# A helical minibinder against a Thalassomonas LprI-domain protein

A tryptophan, the only one in the target sequence, sat near one end of a long, mostly helical binding site lined with nonpolar and charged side chains. The target was a lysozyme inhibitor LprI N-terminal domain-containing protein from Thalassomonas, possibly a single domain of it, and the binder was a 63-residue minibinder that met it with two helices.

Target sequence: MYDSDSIDQDDLPDCEAKLKQIRSKSLELCDSFNKFSDECSFLCDAFAAVAREPDCITPETSEGIWYVNYRLKMQIRDYRDQIDEIHQGLQKLKLEQ

Starting binder: ELLKLRRALHRLEAAAEALENASGDLPDPEEALERAVRAFRGWRRAKKRYQAEVYRERGLPPQ

In silico complex, binder last:
Amino acid sequence: MYDSDSIDQDDLPDCEAKLKQIRSKSLELCDSFNKFSDECSFLCDAFAAVAREPDCITPETSEGIWYVNYRLKMQIRDYRDQIDEIHQGLQKLKLEQ
Amino acid sequence: ELLKLRRALHRLEAAAEALENASGDLPDPEEALERAVRAFRGWRRAKKRYQAEVYRERGLPPQ
Repeated sequence: MYDSDSIDQDDLPDCEAKLKQIRSKSLELCDSFNKFSDECSFLCDAFAAVAREPDCITPETSEGIWYVNYRLKMQIRDYRDQIDEIHQGLQKLKLEQ
Repeated sequence: ELLKLRRALHRLEAAAEALENASGDLPDPEEALERAVRAFRGWRRAKKRYQAEVYRERGLPPQ
């Protein structure tokens, strides 16, 4: 019987186990990218429309643009952290070879 | 592909910062928005390439 669902991490945390974890994180990241991409597409179109109609910009509209852009920046930073984690994990495995 | 995705994301972050500054300062908001659109398109291309690589590693479609 070769099928092992539980992983014993005490004896031999193998390169295979670490690679599987990194691949799982990569898949999660890919799944979240589609939602983020759709949000960015909408925001880019909305911001372009607002910029071309400056008469519609009020102090409230300007604050709304700032807040939405700030939240976008926070999401970008979160993705950067995830990418850096995946990258460093792959570099460590490469150096062990 | 991952390194290209990382670089494209850095550009997108810089574009978001430029747009944030344009909301309260100069330079012109139109220039900051144009930069953001270019960065987004670059990120989208890099994202698609990375996604294809990840799915291929899962034992998926032939080239």

The structures and outcomes below are computed predictions, plausible but unverified by experiment. Each variant was made from the baseline, the best design at that point, and all edits were to the binder.

## The binding face of the two helices

The first variant combined L2H, H10Y and Y50Q. Binder L2 had rested against target I83, I86 and H87, H10 had no consistent partner, and Y50 had hydrogen-bonded to target S26 while leaning on C30. For this variant, binding probably deteriorated, and the baseline stayed. No reliable placement on the target emerged. Trading away nonpolar surface on both helices may have hurt, but no single edit could be blamed.

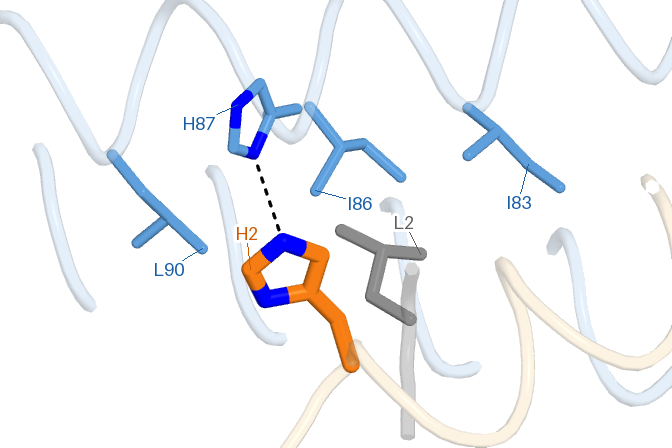
The L2H edit near target I83, I86, H87 and L90, with the old side chain gray, the new one orange and the target's residues blue. Dashes in these pictures mark polar contacts in a single prediction; a bond that most other predictions lack is treated as absent in the text.

A16N, V37I and W43N also came together. Binder A16 had made a backbone hydrogen bond to target N69, V37 had touched target C44, and W43 had covered target F33, F36 and S37. The predicted verdict was impaired binding, and the edits were dropped. The binding geometry was again uncertain. Removing a large indole from an aromatic patch was a plausible cause, though it was never tested alone.

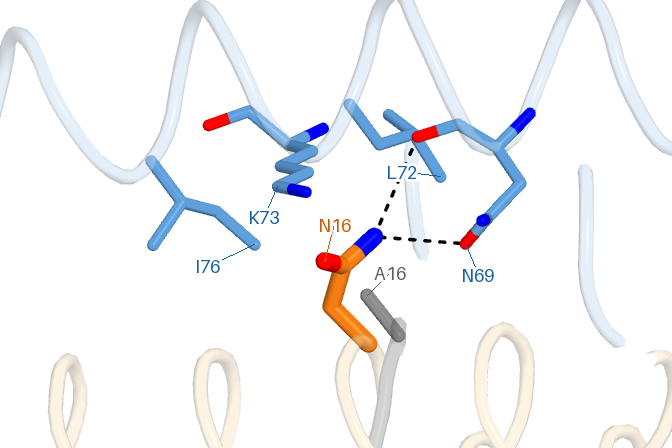
The A16N edit with target N69, L72, K73 and I76.

## The end of helix 2, beside target R23 and L27

R58F replaced an arginine that lay against target L27. Bearing this edit, the binder was expected to bind about as strongly as before, so the baseline stood. The phenylalanine touched target R23 as well as L27, while the salt bridge from binder E57 to R23 disappeared. These changes may have offset each other, or neither mattered much.

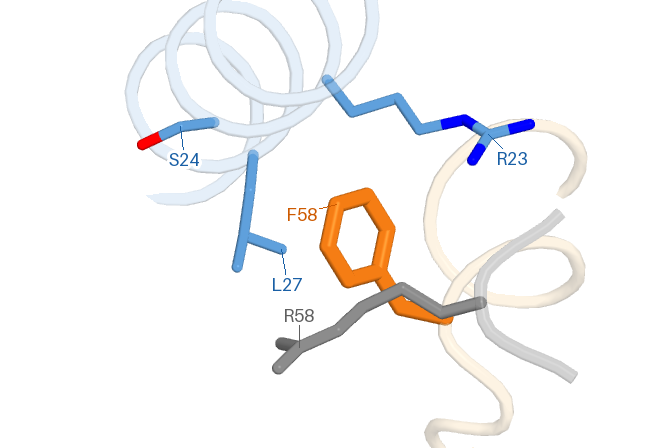
The R58F edit with target R23, S24 and L27.

E57L changed the glutamate that formed that salt bridge with target R23. Introducing it decreased the predicted affinity, and the glutamate was retained. The complex could not be modelled with confidence. The missing bridge was a doubtful explanation, since R58F had lost it without a net penalty, and so the cause stayed unclear.

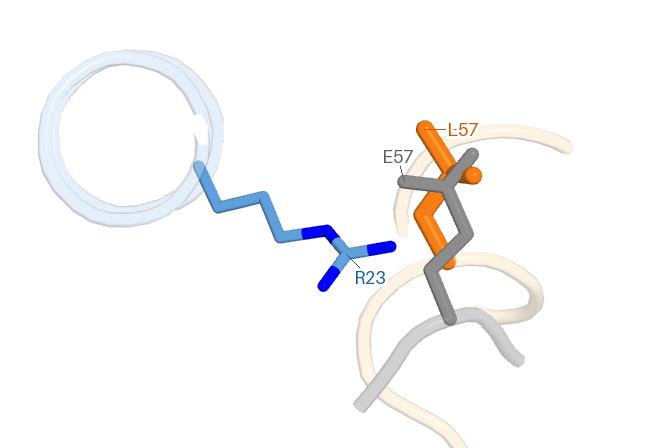
The E57L edit beside target R23, with the variant laid onto the earlier design's pose.

## Along the target helices bearing F33 and I83

L9T put a small, β-branched residue in place of a helix 1 leucine that had contacted target I76, Y79 and R80. For this variant, predicted binding improved greatly, and it became the baseline. The threonine sat against target R80 and I83, and contacts appeared along the helix: binder R6 with target H87, binder E13 with target R77, and binder A16 with target K73. The leucine had perhaps been too bulky to let helix 1 settle. Binder E57 lost its salt bridge here too, further suggesting that the bridge was dispensable.

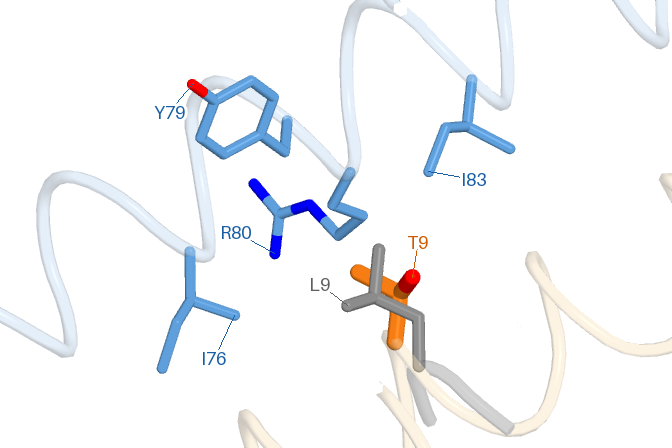
The L9T edit with target I76, Y79, R80 and I83.

On helix 2, F40W enlarged a ring that lay over target C40, S41 and C44. The computed verdict was essentially no change in binding, and the edit was not kept. The tryptophan held those partners and reached target S37, but binder W43 lost its own contact with S37. The extra bulk seemed only to redistribute the packing.

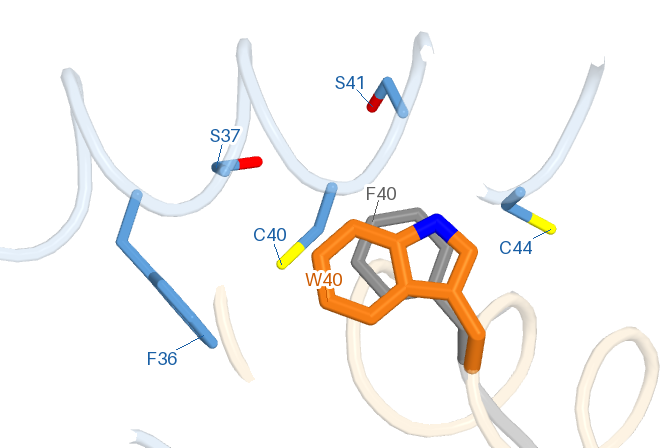
The F40W edit with target F36, S37, C40, S41 and C44.

K47I removed a lysine that ran along target F33 and S37 and hydrogen-bonded to the serine. With isoleucine there, the binder was predicted to bind with about the same strength, leaving the baseline in place. The new side chain touched only F33. Binder R41 reached target C44 and binder Y55 hydrogen-bonded to target N34, but binder V37, F40 and W43 each gave up some packing, so gains and losses may have cancelled.

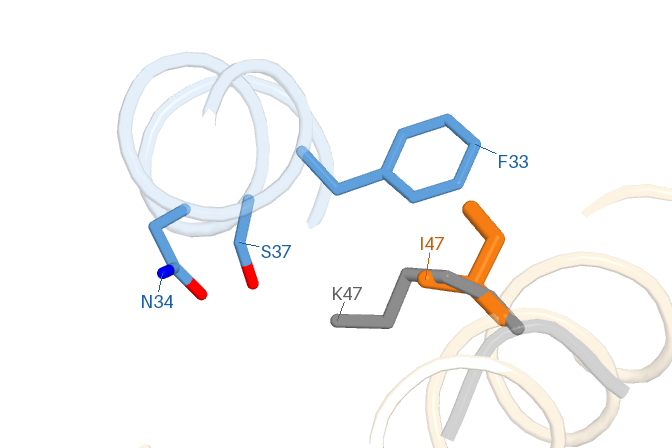
The K47I edit with target F33, N34 and S37.

L2Y altered the start of helix 1, where the leucine now touched only target H87. Introducing it sharply decreased the modelled affinity, and it was discarded. The tyrosine contacted target H87 and L90, while binder L3 came away from H87. A large ring may have disturbed the seating of the helix end, although the contacts hardly explained so large a drop.

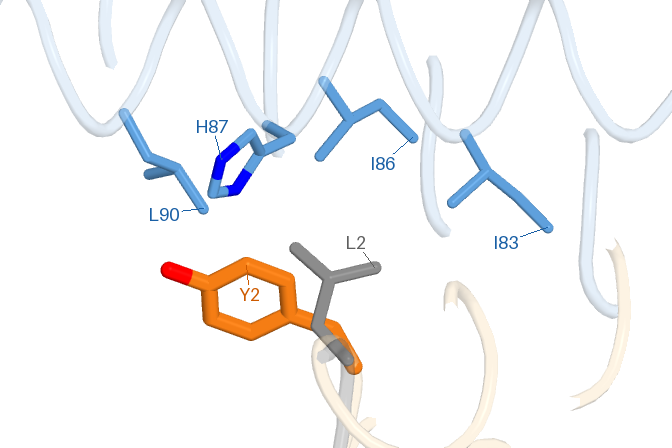
The L2Y edit with target I83, I86, H87 and L90.

A16K lengthened an alanine that sat against target K73 and made the backbone hydrogen bond to N69. For this variant, predicted binding deteriorated severely, and the alanine stayed. The lysine hydrogen-bonded to target N69 and lay along L72 and I76, and binder K47 gained a hydrogen bond to target N34. However, binder L19 parted from target F47, and binder L33 from target V50 and A51. A long, positive side chain near target K73 probably pushed the neighbouring hydrophobic surfaces apart.

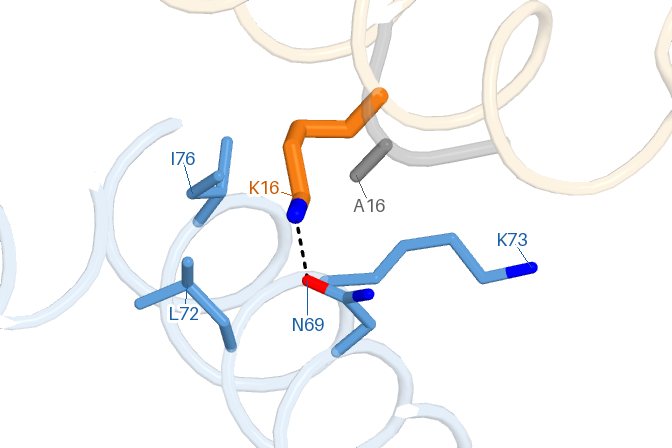
The A16K edit with target N69, L72, K73 and I76.

## The edges of the site, near target I65 and D84

P29M replaced a proline early in helix 2 that had no persistent contact with the target. The predicted verdict was improved binding, and the edit joined L9T in the baseline. The methionine reached target S62 and I65, and binder L26 came against target I57. A flexible, nonpolar side chain apparently extended the interface onto surface that the proline had left unused.

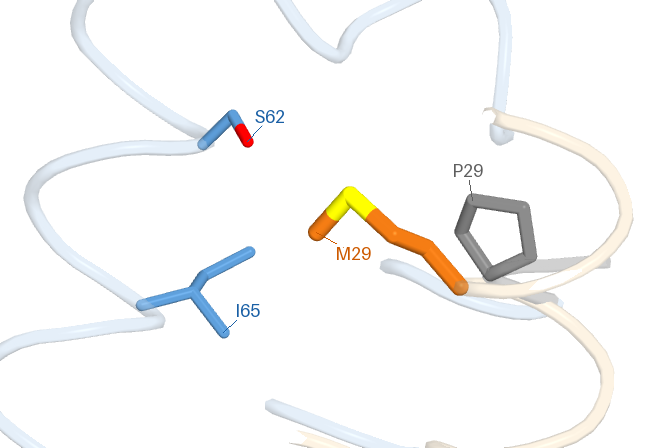
The P29M edit with target S62 and I65.

H10R changed a histidine that by now leaned on target R80 and hydrogen-bonded to D84. Bearing the arginine, the binder was expected to bind much as before, and the histidine was kept. The contact with R80 persisted, and the link to D84 became a salt bridge. The cost of desolvating the charge, or its nearness to target R80, may have absorbed any benefit.

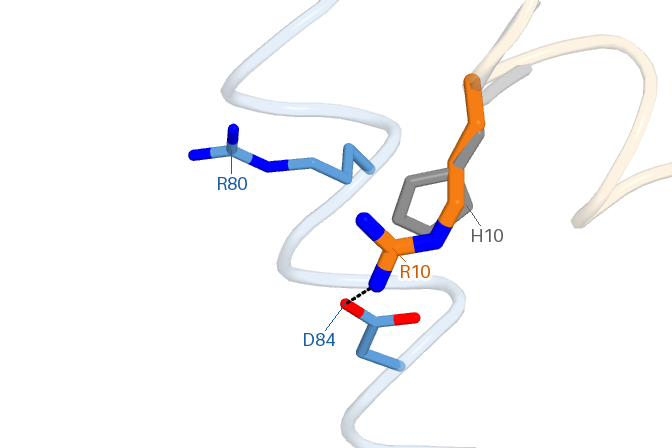
The H10R edit with target R80 and D84.

L5E placed a carboxylate where leucine had touched both target F33 and I83. Introducing it lowered the predicted affinity, so it was not carried forward. The glutamate found no lasting partner, binder L33 lost target A51, and binder Q51 lost target F33. A charged group was probably a poor substitute for a leucine that spanned nonpolar residues on two target helices.

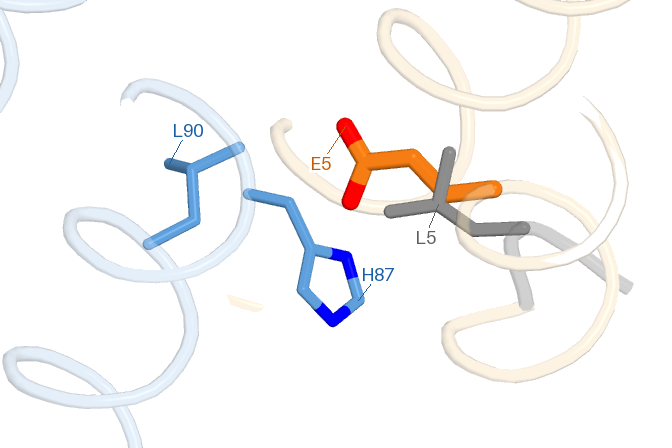
The L5E edit with target H87 and L90, the old binder laid onto the new pose.

## The middle of helix 2, over target C44 and F47

L26P, F40L and R44L were made together. Binder L26 had touched target I57, F40 had covered target C40, S41 and C44, and R44 had hydrogen-bonded to target S41. For this variant, binding probably improved, and all three edits entered the baseline.

The proline stayed against target I57. Binder L40 kept target C40 and C44 and reached L43, F47 and L72, while binder L44 lay over target S37, C40 and S41. Elsewhere, binder T9, M29 and A36 gained target I76, I57 and F47 respectively, though binder V37, K47 and Q51 each lost some packing. The leucines may have fitted this largely nonpolar surface more closely, and proline may have steadied the start of helix 2, but their contributions could not be separated.

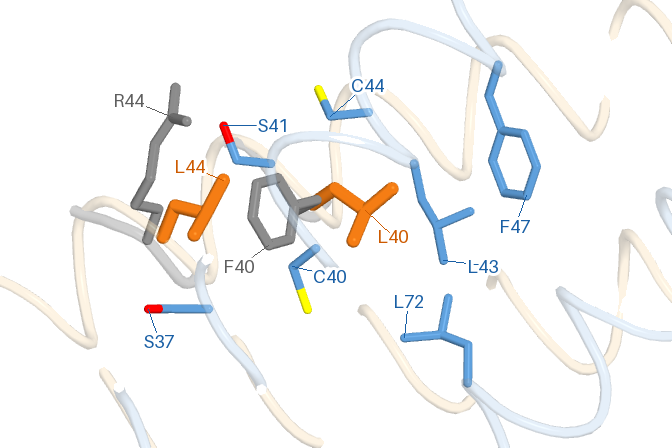
The F40L and R44L edits with target S37, C40, S41, L43, C44, F47 and L72.

V37F enlarged a valine that now rested on target F47 and A48. The computed verdict was no appreciable change in binding, and the valine remained. The ring kept both partners and took over target C44 from binder R41. Binder E20 also gained a backbone hydrogen bond to target W66, and binder L33 reached target I65. The position seemed to have room for a ring without needing one.

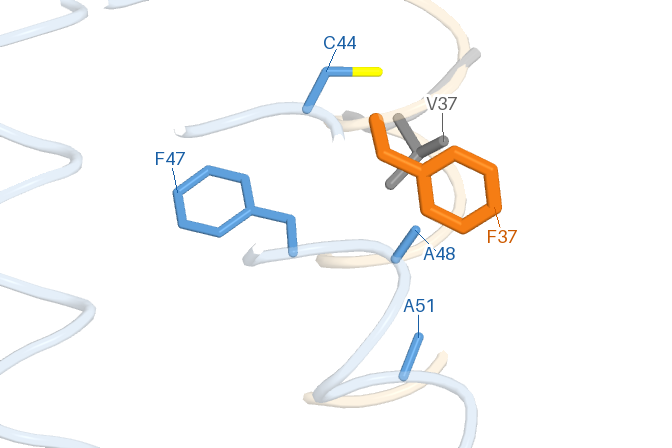
The V37F edit with target C44, F47, A48 and A51.

## Around target L27 and I76

R58K exchanged an arginine that now lay along target R23 and L27 and hydrogen-bonded to the backbone of R23. Bearing lysine, the binder was predicted to bind with similar strength, and the baseline held. The lysine touched only L27, while far away binder L2 picked up target I86. As with R58F, the result suggested that the guanidinium group was not essential.

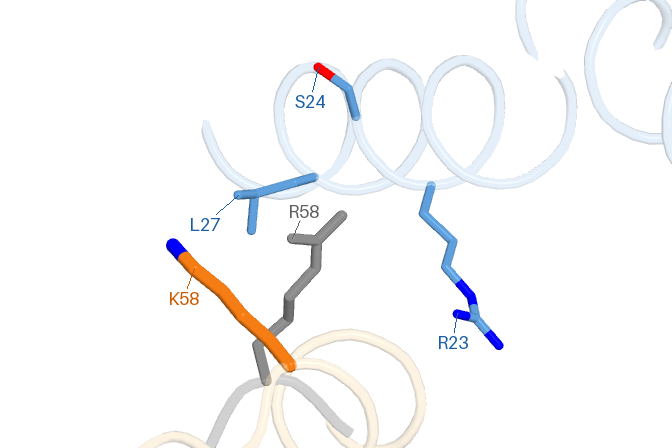
The R58K edit with target R23, S24 and L27.

L12I, V54H and R58D were combined in one variant. Binder L12 had contacted target I76, V54 had sat among target S26, L27 and C30, and R58 had engaged target R23 and L27. Introducing these edits decreased the predicted affinity, and none was kept. The isoleucine added target L72 and the histidine retained the valine's partners, but the aspartate only grazed L27. Binder L3, P26 and L40 lost target H87, I57 and F47 respectively, although binder L2 and Q51 gained some packing. More polar groups around target L27 may have been unfavorable, or the branched isoleucine may have shifted helix 1.

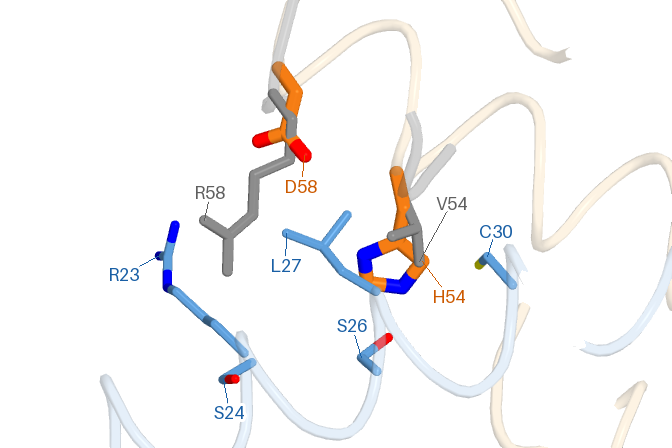
The V54H and R58D edits with target R23, S24, S26, L27 and C30.

## The interface as a whole

The best design carried L9T, L26P, P29M, F40L and R44L. It was predicted to bind far better than the start, with a confidently modelled interface.

Final binder: ELLKLRRATHRLEAAAEALENASGDPPDMEEALERAVRALRGWLRAKKRYQAEVYRERGLPPQ

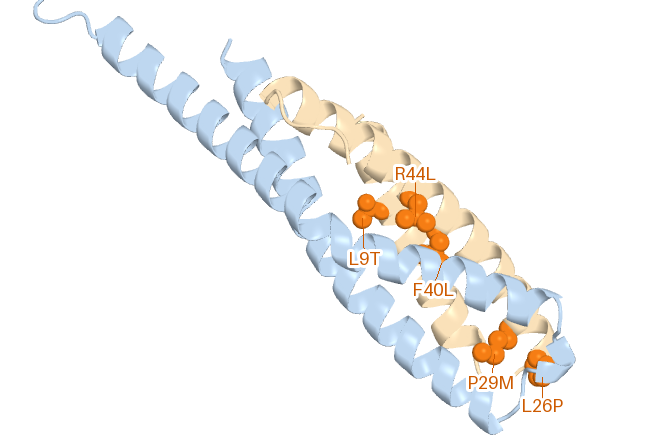
The final complex, with the target pale blue, the binder pale orange and the side chains that differ from the start as orange spheres.

On helix 1, the predictions favored small residues at binder positions 9 and 16, threonine and alanine, together with leucines at 2 and 5. Beside them, binder R6, E13, E17 and E20 complemented the charges of target D84, R80, R77 and K73, although those binder positions were never varied.

On helix 2, they favored a nonpolar face: methionine at 29 against target I65, and leucines at 40 and 44 around target C40, supported only as a set with proline at 26. Binder W43, Y50 and V54 continued that face toward target F33 and C30, and were replaced only in combinations that fared worse. Positions 10, 37, 47 and 58 tolerated the single edits tried. The predictions argued against tyrosine at 2, a negative charge at 5, a long basic side chain at 16 and leucine at 57, and they generally rewarded close fit more than added bulk.